# Mutating a minibinder against a YbaY family lipoprotein

The target is a YbaY family lipoprotein from Variovorax.

Target sequence: MTGTVAYRERIALDPAAEVVVQLLDVSRMDAPSTVLAEQRFKADGRQPPFAYELKADAARIDPRMRYAVSARISRGEQLLFINDTQYSVLTQGNGTSANLVLVRVTQSPR

Starting minibinder sequence: QEEEEEEGAVLTRSEAEEVLDIMESFPSYSDAREAGEEALEESPEVTVAEFVKLMNKRLAGKYGSFFRHIFLQVYRDVRARRQ

Structure prediction before any mutation:
Amino acid sequence: MTGTVAYRERIALDPAAEVVVQLLDVSRMDAPSTVLAEQRFKADGRQPPFAYELKADAARIDPRMRYAVSARISRGEQLLFINDTQYSVLTQGNGTSANLVLVRVTQSPR
Amino acid sequence: QEEEEEEGAVLTRSEAEEVLDIMESFPSYSDAREAGEEALEESPEVTVAEFVKLMNKRLAGKYGSFFRHIFLQVYRDVRARRQ
């Protein structure tokens, strides 16, 4: 599982900001998603797009289940960016890569 | 695991409205505000898990289980900012 994480805003990240990419089992609507694989890395002065690689055990992938890649960018506990669209992968006719475009998390106008 | 424990927490109306403020700003979730306000009118005190379930029901599963994941990440951000 490989791809990129990016956003469209012209915003530089704090070097300490953390990018988290997860492979999720999103099959069940009434239960939490299961995290099958995860990569965490600091922005460290880099600019989007950020390359990622998720290493998941193929034996854990059930062709009847639905899987998606999700990513978020945080500074400390503050969420800065997250993907609002589902990026389906692996099963149900989907491929093994996803290039995610995240949206900015706004803390106002309220 | 930690997400499961957070889903058992009682969601205050103030927290719910702030999460909805954030989510309605996302291009994919512009109709989440209305569903959330209807859920709050129906059940004035709910857990995070119950609220997400009510919202998904009103949206007729439009967003699927991925919506639950996104909602929880935003809720976590709201909680962290209030501490």
């Amino acid at each position: 599982m490989t791809g990129t994480v990016a956003y469209r805003e012209r915003i530089a990240l704090d070097p300490a900001a953390e990018v988290v990419v997860q492979l999720l089992d999103v099959s069940r609507m009434d239960a939490p998603s299961t995290v099958l694989a995860e990569q965490r890395f600091k922005a460290d002065g880099r600019q989007p797009p950020f390359a990622y690689e998720l290493k998941a055990d193929a034996a854990r992938i059930d062709p009847r289940m639905r899987y998606a890649v999700s990513a978020r960018i945080s500074r400390g506990e503050q969420l800065l960016f997250i993907n609002d669209t589902q990026y389906s992968v692996l099963t149900q006719g989907n491929g093994t890569s996803a290039n995610l475009v995240l949206v900015r998390v706004t803390q106002s106008p309220r | 695991q930690e997400e499961e424990e957070e889903e058992g927490a009682v969601l205050t109306r103030s927290e719910a409205e702030e999460v909805l403020d954030i989510m309605e700003s996302f291009p994919s979730y512009s109709d989440a505000r209305e569903a959330g306000e209807e859920a709050l009118e129906e059940s004035p005190e709910v857990t995070v898990a119950e609220f997400v379930k009510l919202m998904n029901k009103r949206l007729a599963g439009k967003y699927g289980s991925f919506f639950r994941h996104i909602f929880l990440q935003v809720y976590r951000d709201v909680r962290a900012r209030r501490q």

Nothing here is measured: all structures and binding effects are computational predictions.

1. F26L+Y63E is predicted to leave the complex about as stable as before. In a binder loop, Phe26 rests against target Ile82, Asp84, Val103 and Val105, and the smaller leucine keeps only Asp84. In another loop, binder residue 63 just grazes the target as either tyrosine or glutamate. The lost packing costs surprisingly little, suggesting that the Phe26 ring is dispensable. The starting design remains the running best.

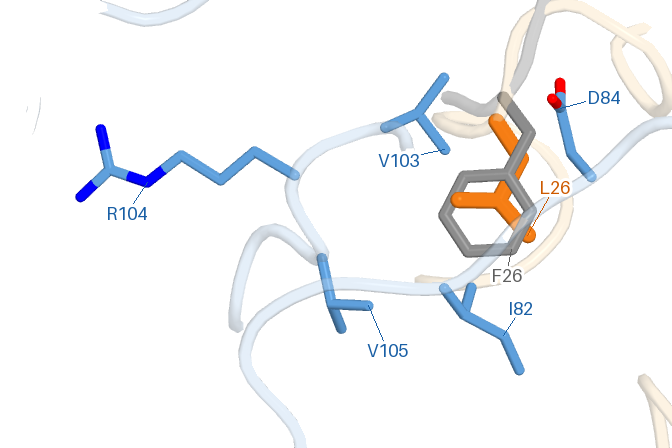
F26L, with the old side chain in gray, the new one in orange, and target Ile82, Asp84, Val103 and Val105 in blue. Only one of the repeated predictions is pictured each time, with dashes for its possible hydrogen bonds; a bond that most other predictions lack is treated as absent in the text.

2. Following S65G+D77S, predicted binding is essentially unchanged. Both mutations lie in binder helix 5. Glycine gives up the hydrogen bond from Ser65 to the backbone of target Val26. Serine at 77 keeps the aspartate's hydrogen bond to the backbone of target Leu79, though it no longer packs there, so that bond apparently needs no negative charge. Neither mutation is kept.

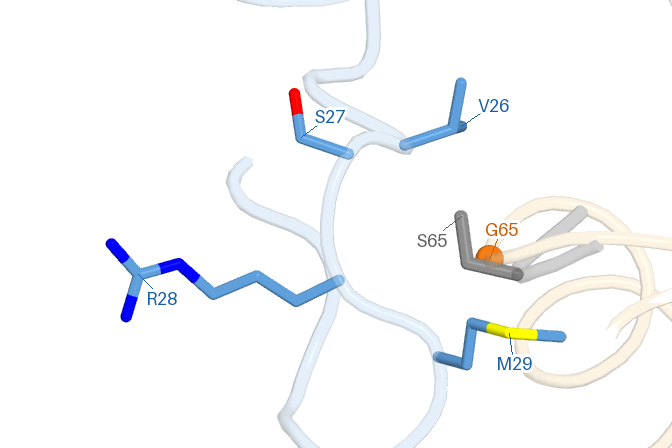
S65G beside target Val26, Ser27, Arg28 and Met29.

3. The predicted effect of E4D+E7I+R68K+Q73E is that binding gets neither stronger nor weaker. Binder residues 4 and 7, in helix 1, end up with no lasting target contact. In helix 5, Lys68 trades arginine's packing against target Ala31 for hydrogen bonds to the backbone of target Arg28 and Ala31. Glu73 still lies against target Arg72 and Ile82 and adds a salt bridge to the arginine. The new polar contacts bring no net gain, perhaps because water competes for them, and the running best stands.

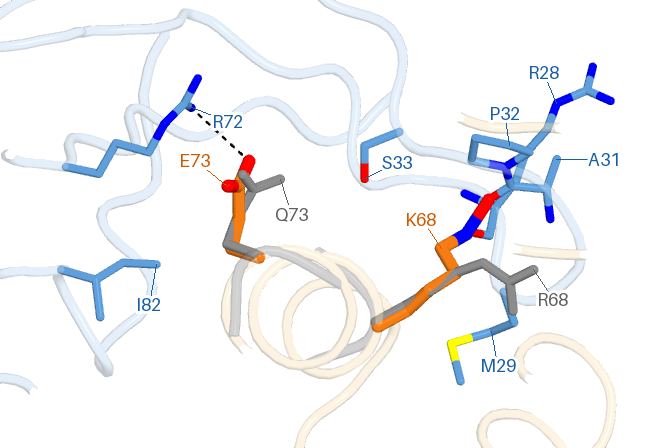
R68K+Q73E with target Arg28, Ala31, Arg72 and Ile82.

4. Mutant I22M+F26Y is predicted to lower affinity. Binder residue 22, in helix 2, only brushes the target before and after. Tyr26 holds on to target Ile82, Asp84 and Val103 but loses Val105, while binder Pro27 slips off Val103. An added hydroxyl may sit awkwardly on this largely nonpolar patch, although the methionine could also contribute. Both mutations are dropped.

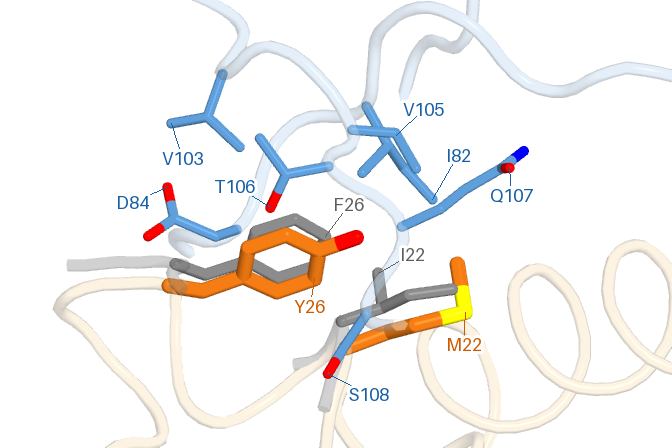
I22M+F26Y with target Ile82, Asp84, Val103 and Val105 through Ser108.

5. E4A+D21N+G64S+I70G destabilizes the modelled complex. In binder helix 5, Gly70 gives up most of isoleucine's contact with Ile82 on a target strand, while Ser64 gains packing against target Met29. Binder Ala4 makes no stable contact, and Asn21 merely skims target Ser108. Glycine both removes a hydrophobic side chain and tends to loosen a helix, making I70G a plausible but unproven cause. The mutant is set aside.

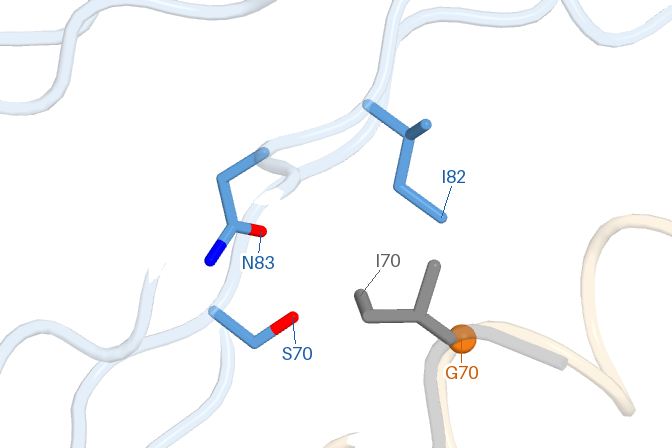
I70G near target Ser70, Ile82 and Asn83.

6. Following F26R+I70K, the complex shows impaired predicted binding. Binder Arg26 retains packing only with target Asp84. Lys70 leaves target Ile82 and hydrogen bonds to target Ser70, Asn83 and the Ala71 backbone. Meanwhile, binder Ser28 loses hydrogen bonds to Asp84, and Pro27 parts from target Val103. Placing two charges where hydrophobic residues sat seems to disturb the loop more than the new bonds can repay. Neither is carried forward.

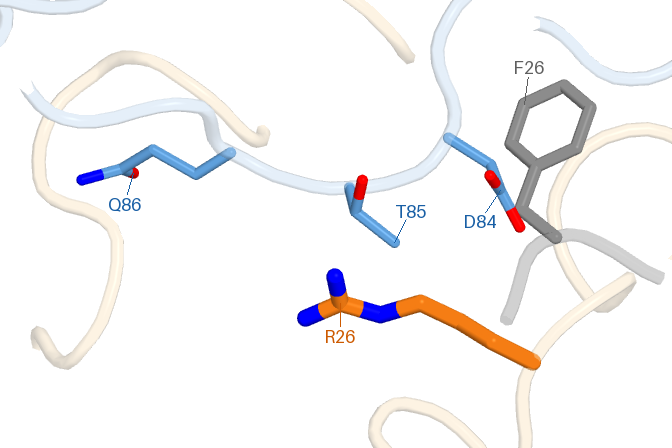
F26R, with the old binder laid onto the new pose, near target Asp84, Thr85 and Gln86.

7. E7M+K53R+I70V is expected to make little difference to binding. Binder Met7 and Arg53, in helices 1 and 4, have no persistent target partner. Val70 touches target Ile82 more lightly than isoleucine does, but remains branched and nonpolar. Set beside the glycine and lysine mutants, this suggests that position 70 tolerates a small trim that preserves its chemistry. The starting design is still the running best.

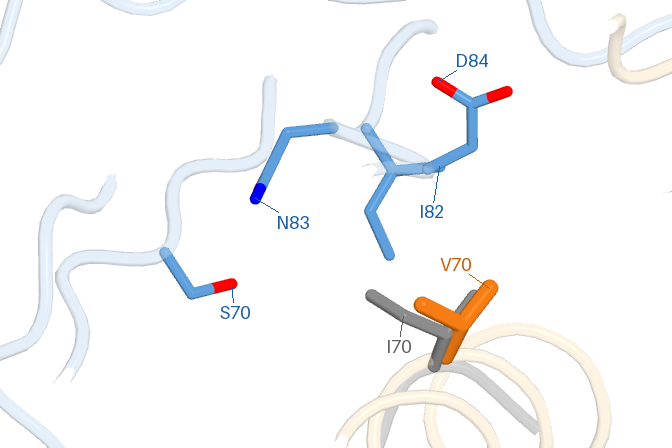
I70V with target Ser70, Ile82, Asn83 and Asp84.

8. Mutant D21E+F26K+S28Q is predicted to lower affinity sharply. The binder cannot be placed reliably on the target, so its new contacts are unknown. Beforehand, binder Asp21 has no stable contact, Phe26 covers the patch around target Ile82 and Val103, and Ser28 hydrogen bonds to target Asp84 through both backbone and side chain. A charge at 26 and a longer side chain at 28 may undo neighboring footholds together. The mutant is discarded.

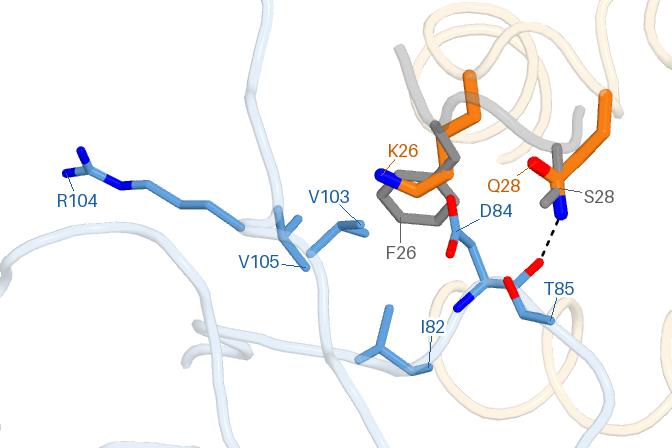
F26K+S28Q with target Ile82, Asp84, Thr85 and Val103.

9. F26L+I70Y+Q73L is computed to destabilize the complex. Binder Leu26 has only a faint hold on the patch that phenylalanine covered. Tyr70 keeps target Ile82 and extends to Asp84, while Leu73 lies against target Arg72 and Ile82 as glutamine did. Since mutant 1 tolerates F26L, suspicion falls on the bulk of tyrosine or the loss of a polar partner for Arg72, though the contacts do not settle it. The running best is unchanged.

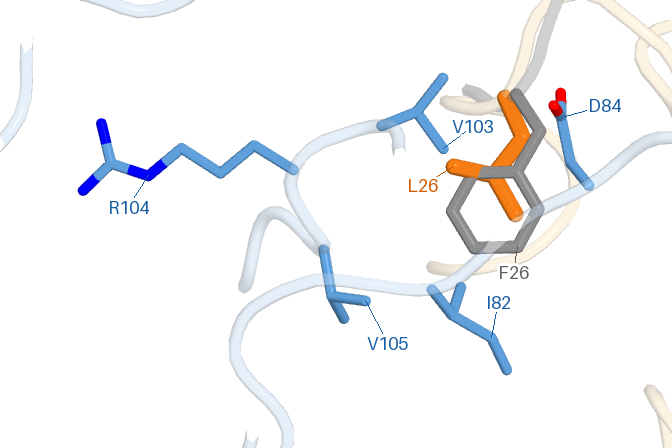
F26L alongside target Ile82, Asp84, Val103, Arg104 and Val105.

10. With F26L+S65G, modelled binding stays about the same. Binder Leu26 again keeps only its packing with target Asp84, and Gly65 again forfeits the hydrogen bond to target Val26. Elsewhere, binder Glu7 meets target Pro32, and binder Arg68 hydrogen bonds to the backbone of target Ala31, which may offset those losses. Both mutations look tolerable, but neither is adopted here.

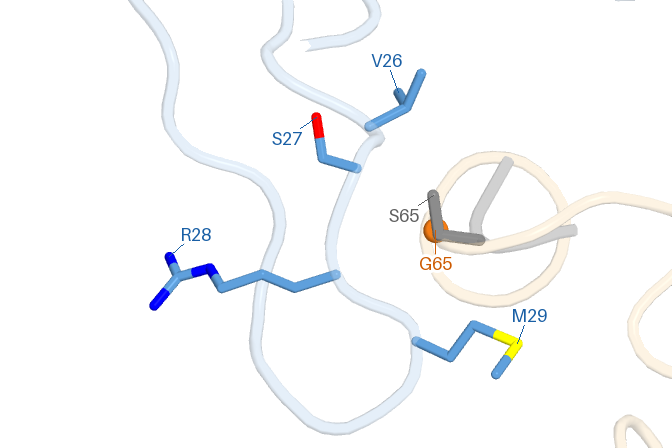
S65G next to the target stretch from Val26 to Met29.

11. P27E+F66N+Q73D is predicted to weaken binding. Binder Glu27 loses proline's contact with target Val103, and neighboring Ser28 loses its backbone hydrogen bond to target Asp84. In helix 5, Asn66 stays against target Thr85 and Gln86 but replaces phenylalanine's packing at Asp84 with a hydrogen bond to its backbone. Asp73 forms a salt bridge with target Arg72. One reading is that rigid proline holds the loop in a useful shape, although lost hydrophobic surface at 66 could matter too. None of these mutations is kept.

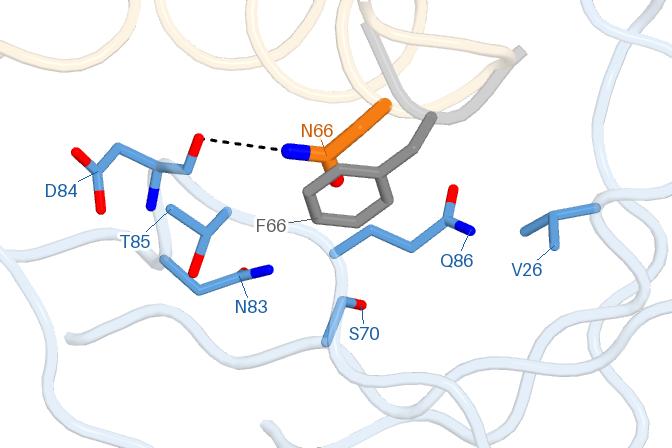
F66N among target Val26, Asp84, Thr85 and Gln86.

12. Mutant Y63E+S65G+F66L is predicted to enhance affinity. Binder Glu63 lightly touches target Arg66, an opposite charge, and Gly65 skims target Val26 and Met29 without serine's hydrogen bond. Leu66 packs against target Gln86 alone, where phenylalanine also covered Asp84 and Thr85. New packing joins binder Asn56, Arg68 and Ile70 to target Met29, Pro32 and Asp84, respectively, so smaller side chains may let helix 5 settle better. Only F66L is new, but it is never tested alone, and the gain belongs to the combination. This mutant becomes the running best.

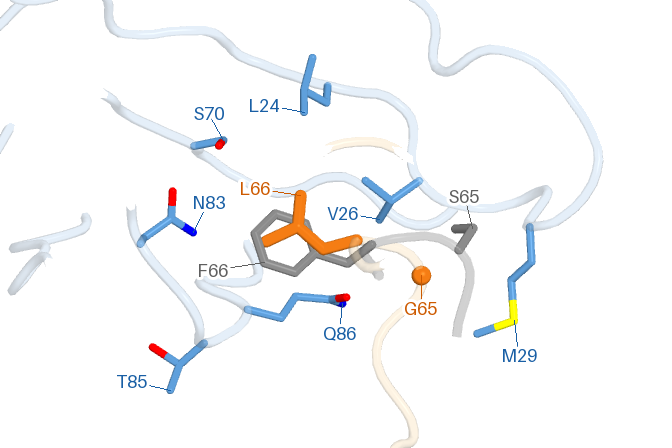
S65G+F66L with target Val26, Met29, Thr85 and Gln86.

13. F26T+P27D+R81N greatly destabilizes the predicted complex. Binder Thr26 keeps target Asp84 and Val103 but loses Ile82 and Val105. Asp27 abandons proline's packing against Val103 and brings a negative charge near Asp84. Late in helix 5, Asn81 only grazes target Gln107, where arginine packed. Lost nonpolar contact, a looser loop and charge repulsion could all contribute. Mutant 12 remains the running best.

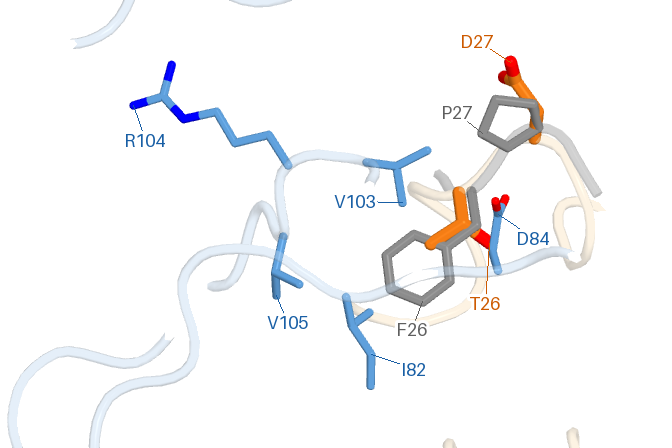
F26T+P27D facing target Ile82, Asp84, Val103 and Val105.

14. Following E2P+S25A+F26L+I70V, the complex shows improved predicted binding. Binder residue 2 has no lasting contact in either form, and Ala25, in helix 2, loses serine's slight touch on target Thr106. Leu26 only brushes the target, while Val70 keeps target Ile82 but lets go of Asp84. Binder Ile22 and Leu66 gain packing against target Gln107 and Thr85, respectively. The mutated residues themselves shed contacts, so their interactions do not explain the improvement. All four mutations enter the running best.

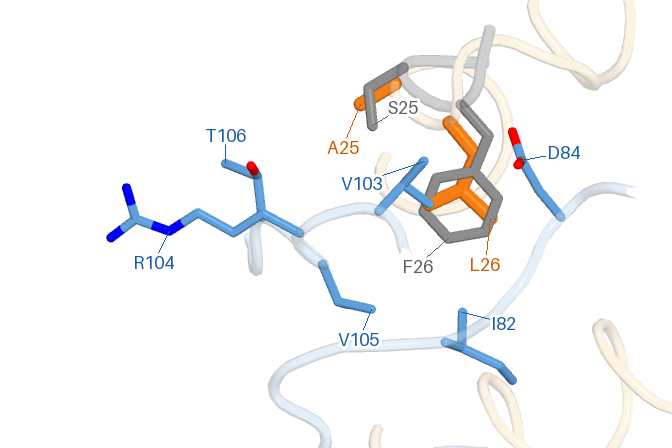
S25A+F26L with target Asp84, Val103, Arg104 and Thr106.

15. S28T+R68I+H69T+D77E is expected to make binding much weaker, and no trustworthy arrangement of the complex emerges. In the running best, binder Ser28 hydrogen bonds to target Asp84, and Arg68 bonds to the backbone of target Ala31 while lying against Pro32. Binder His69 meets target Leu24 and hydrogen bonds to Ser70, and Asp77 bonds to the backbone of target Leu79. Such bonds depend on reach and geometry, so changing all four residues probably removes several anchors, though none can be singled out. The mutant is rejected.

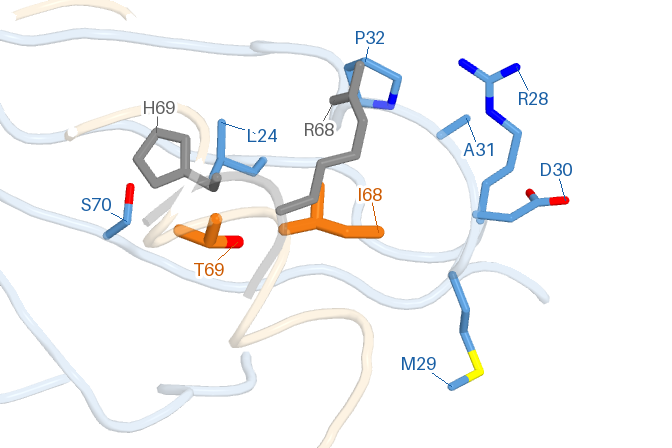
R68I+H69T with target Leu24, Ala31, Pro32 and Ser70.

16. Mutant L72N+D77S is predicted to raise affinity. In binder helix 5, residue 72 has no stable target contact before or after. Ser77 gives up packing against target Leu79 but hydrogen bonds to the backbone of both Leu79 and target Glu77, and removing an acid near that glutamate may help. In helix 2, binder Glu17 gains a salt bridge to target Arg110 and Glu18 meets target Ser108, while binder Ile22, Asn56 and Arg81 lose some packing. D77S brings no gain in mutant 2, so L72N or the changed background may matter. Both mutations are kept.

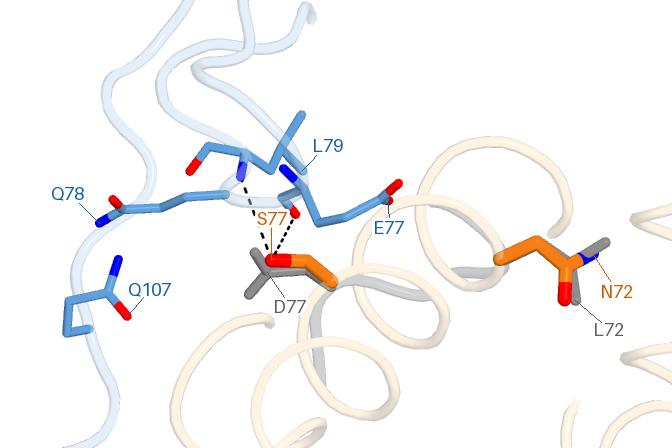
L72N+D77S with target Glu77, Gln78, Leu79 and Gln107.

The overall best design is mutant 16, which carries E2P+S25A+F26L+Y63E+S65G+F66L+I70V+L72N+D77S. It is predicted to bind far better than the starting design, with a confidently modelled interface.

Final minibinder sequence: QPEEEEEGAVLTRSEAEEVLDIMEALPSYSDAREAGEEALEESPEVTVAEFVKLMNKRLAGKEGGLFRHVFNQVYRSVRARRQ

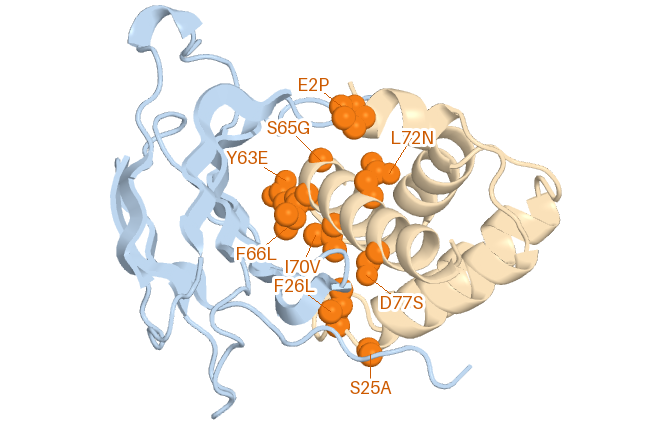
The whole final complex, with the target in pale blue, the binder in pale orange, and side chains that differ from the start as orange spheres.

Against this target, the predictions favor an interface carried by one loop and helix 5. In the binder loop, they favor Pro27 against target Val103 and a small Ser28 hydrogen bonding to target Asp84. Every mutant replacing either fares worse, though always alongside other mutations. Position 26 accepts phenylalanine or leucine, whereas mutants with tyrosine, threonine, arginine or lysine there all lose ground.

Along binder helix 5, the favored pattern is a tiny residue at 65, leucine at 66 against target Thr85 and Gln86, and valine or isoleucine at 70 against target Ile82. Polar residues surround these: arginine or lysine at 68 reaches the target backbone around Ala31, His69 bonds to target Ser70, glutamine or glutamate at 73 meets target Arg72, and a short side chain such as serine at 77 bonds to the backbone of target Leu79. Binder Glu17 and Asp21 also pair with target Arg110 in the final model, although their contribution is not tested separately.

The predictions argue against acidic replacements for Pro27, against glycine, lysine or tyrosine at binder position 70, and against changing several hydrogen-bonding anchors together. Extra bulk or a new salt bridge is no guarantee of progress, and the favored combinations use modestly sized side chains while leaving binder Pro27, Ser28, Arg68 and His69 in place.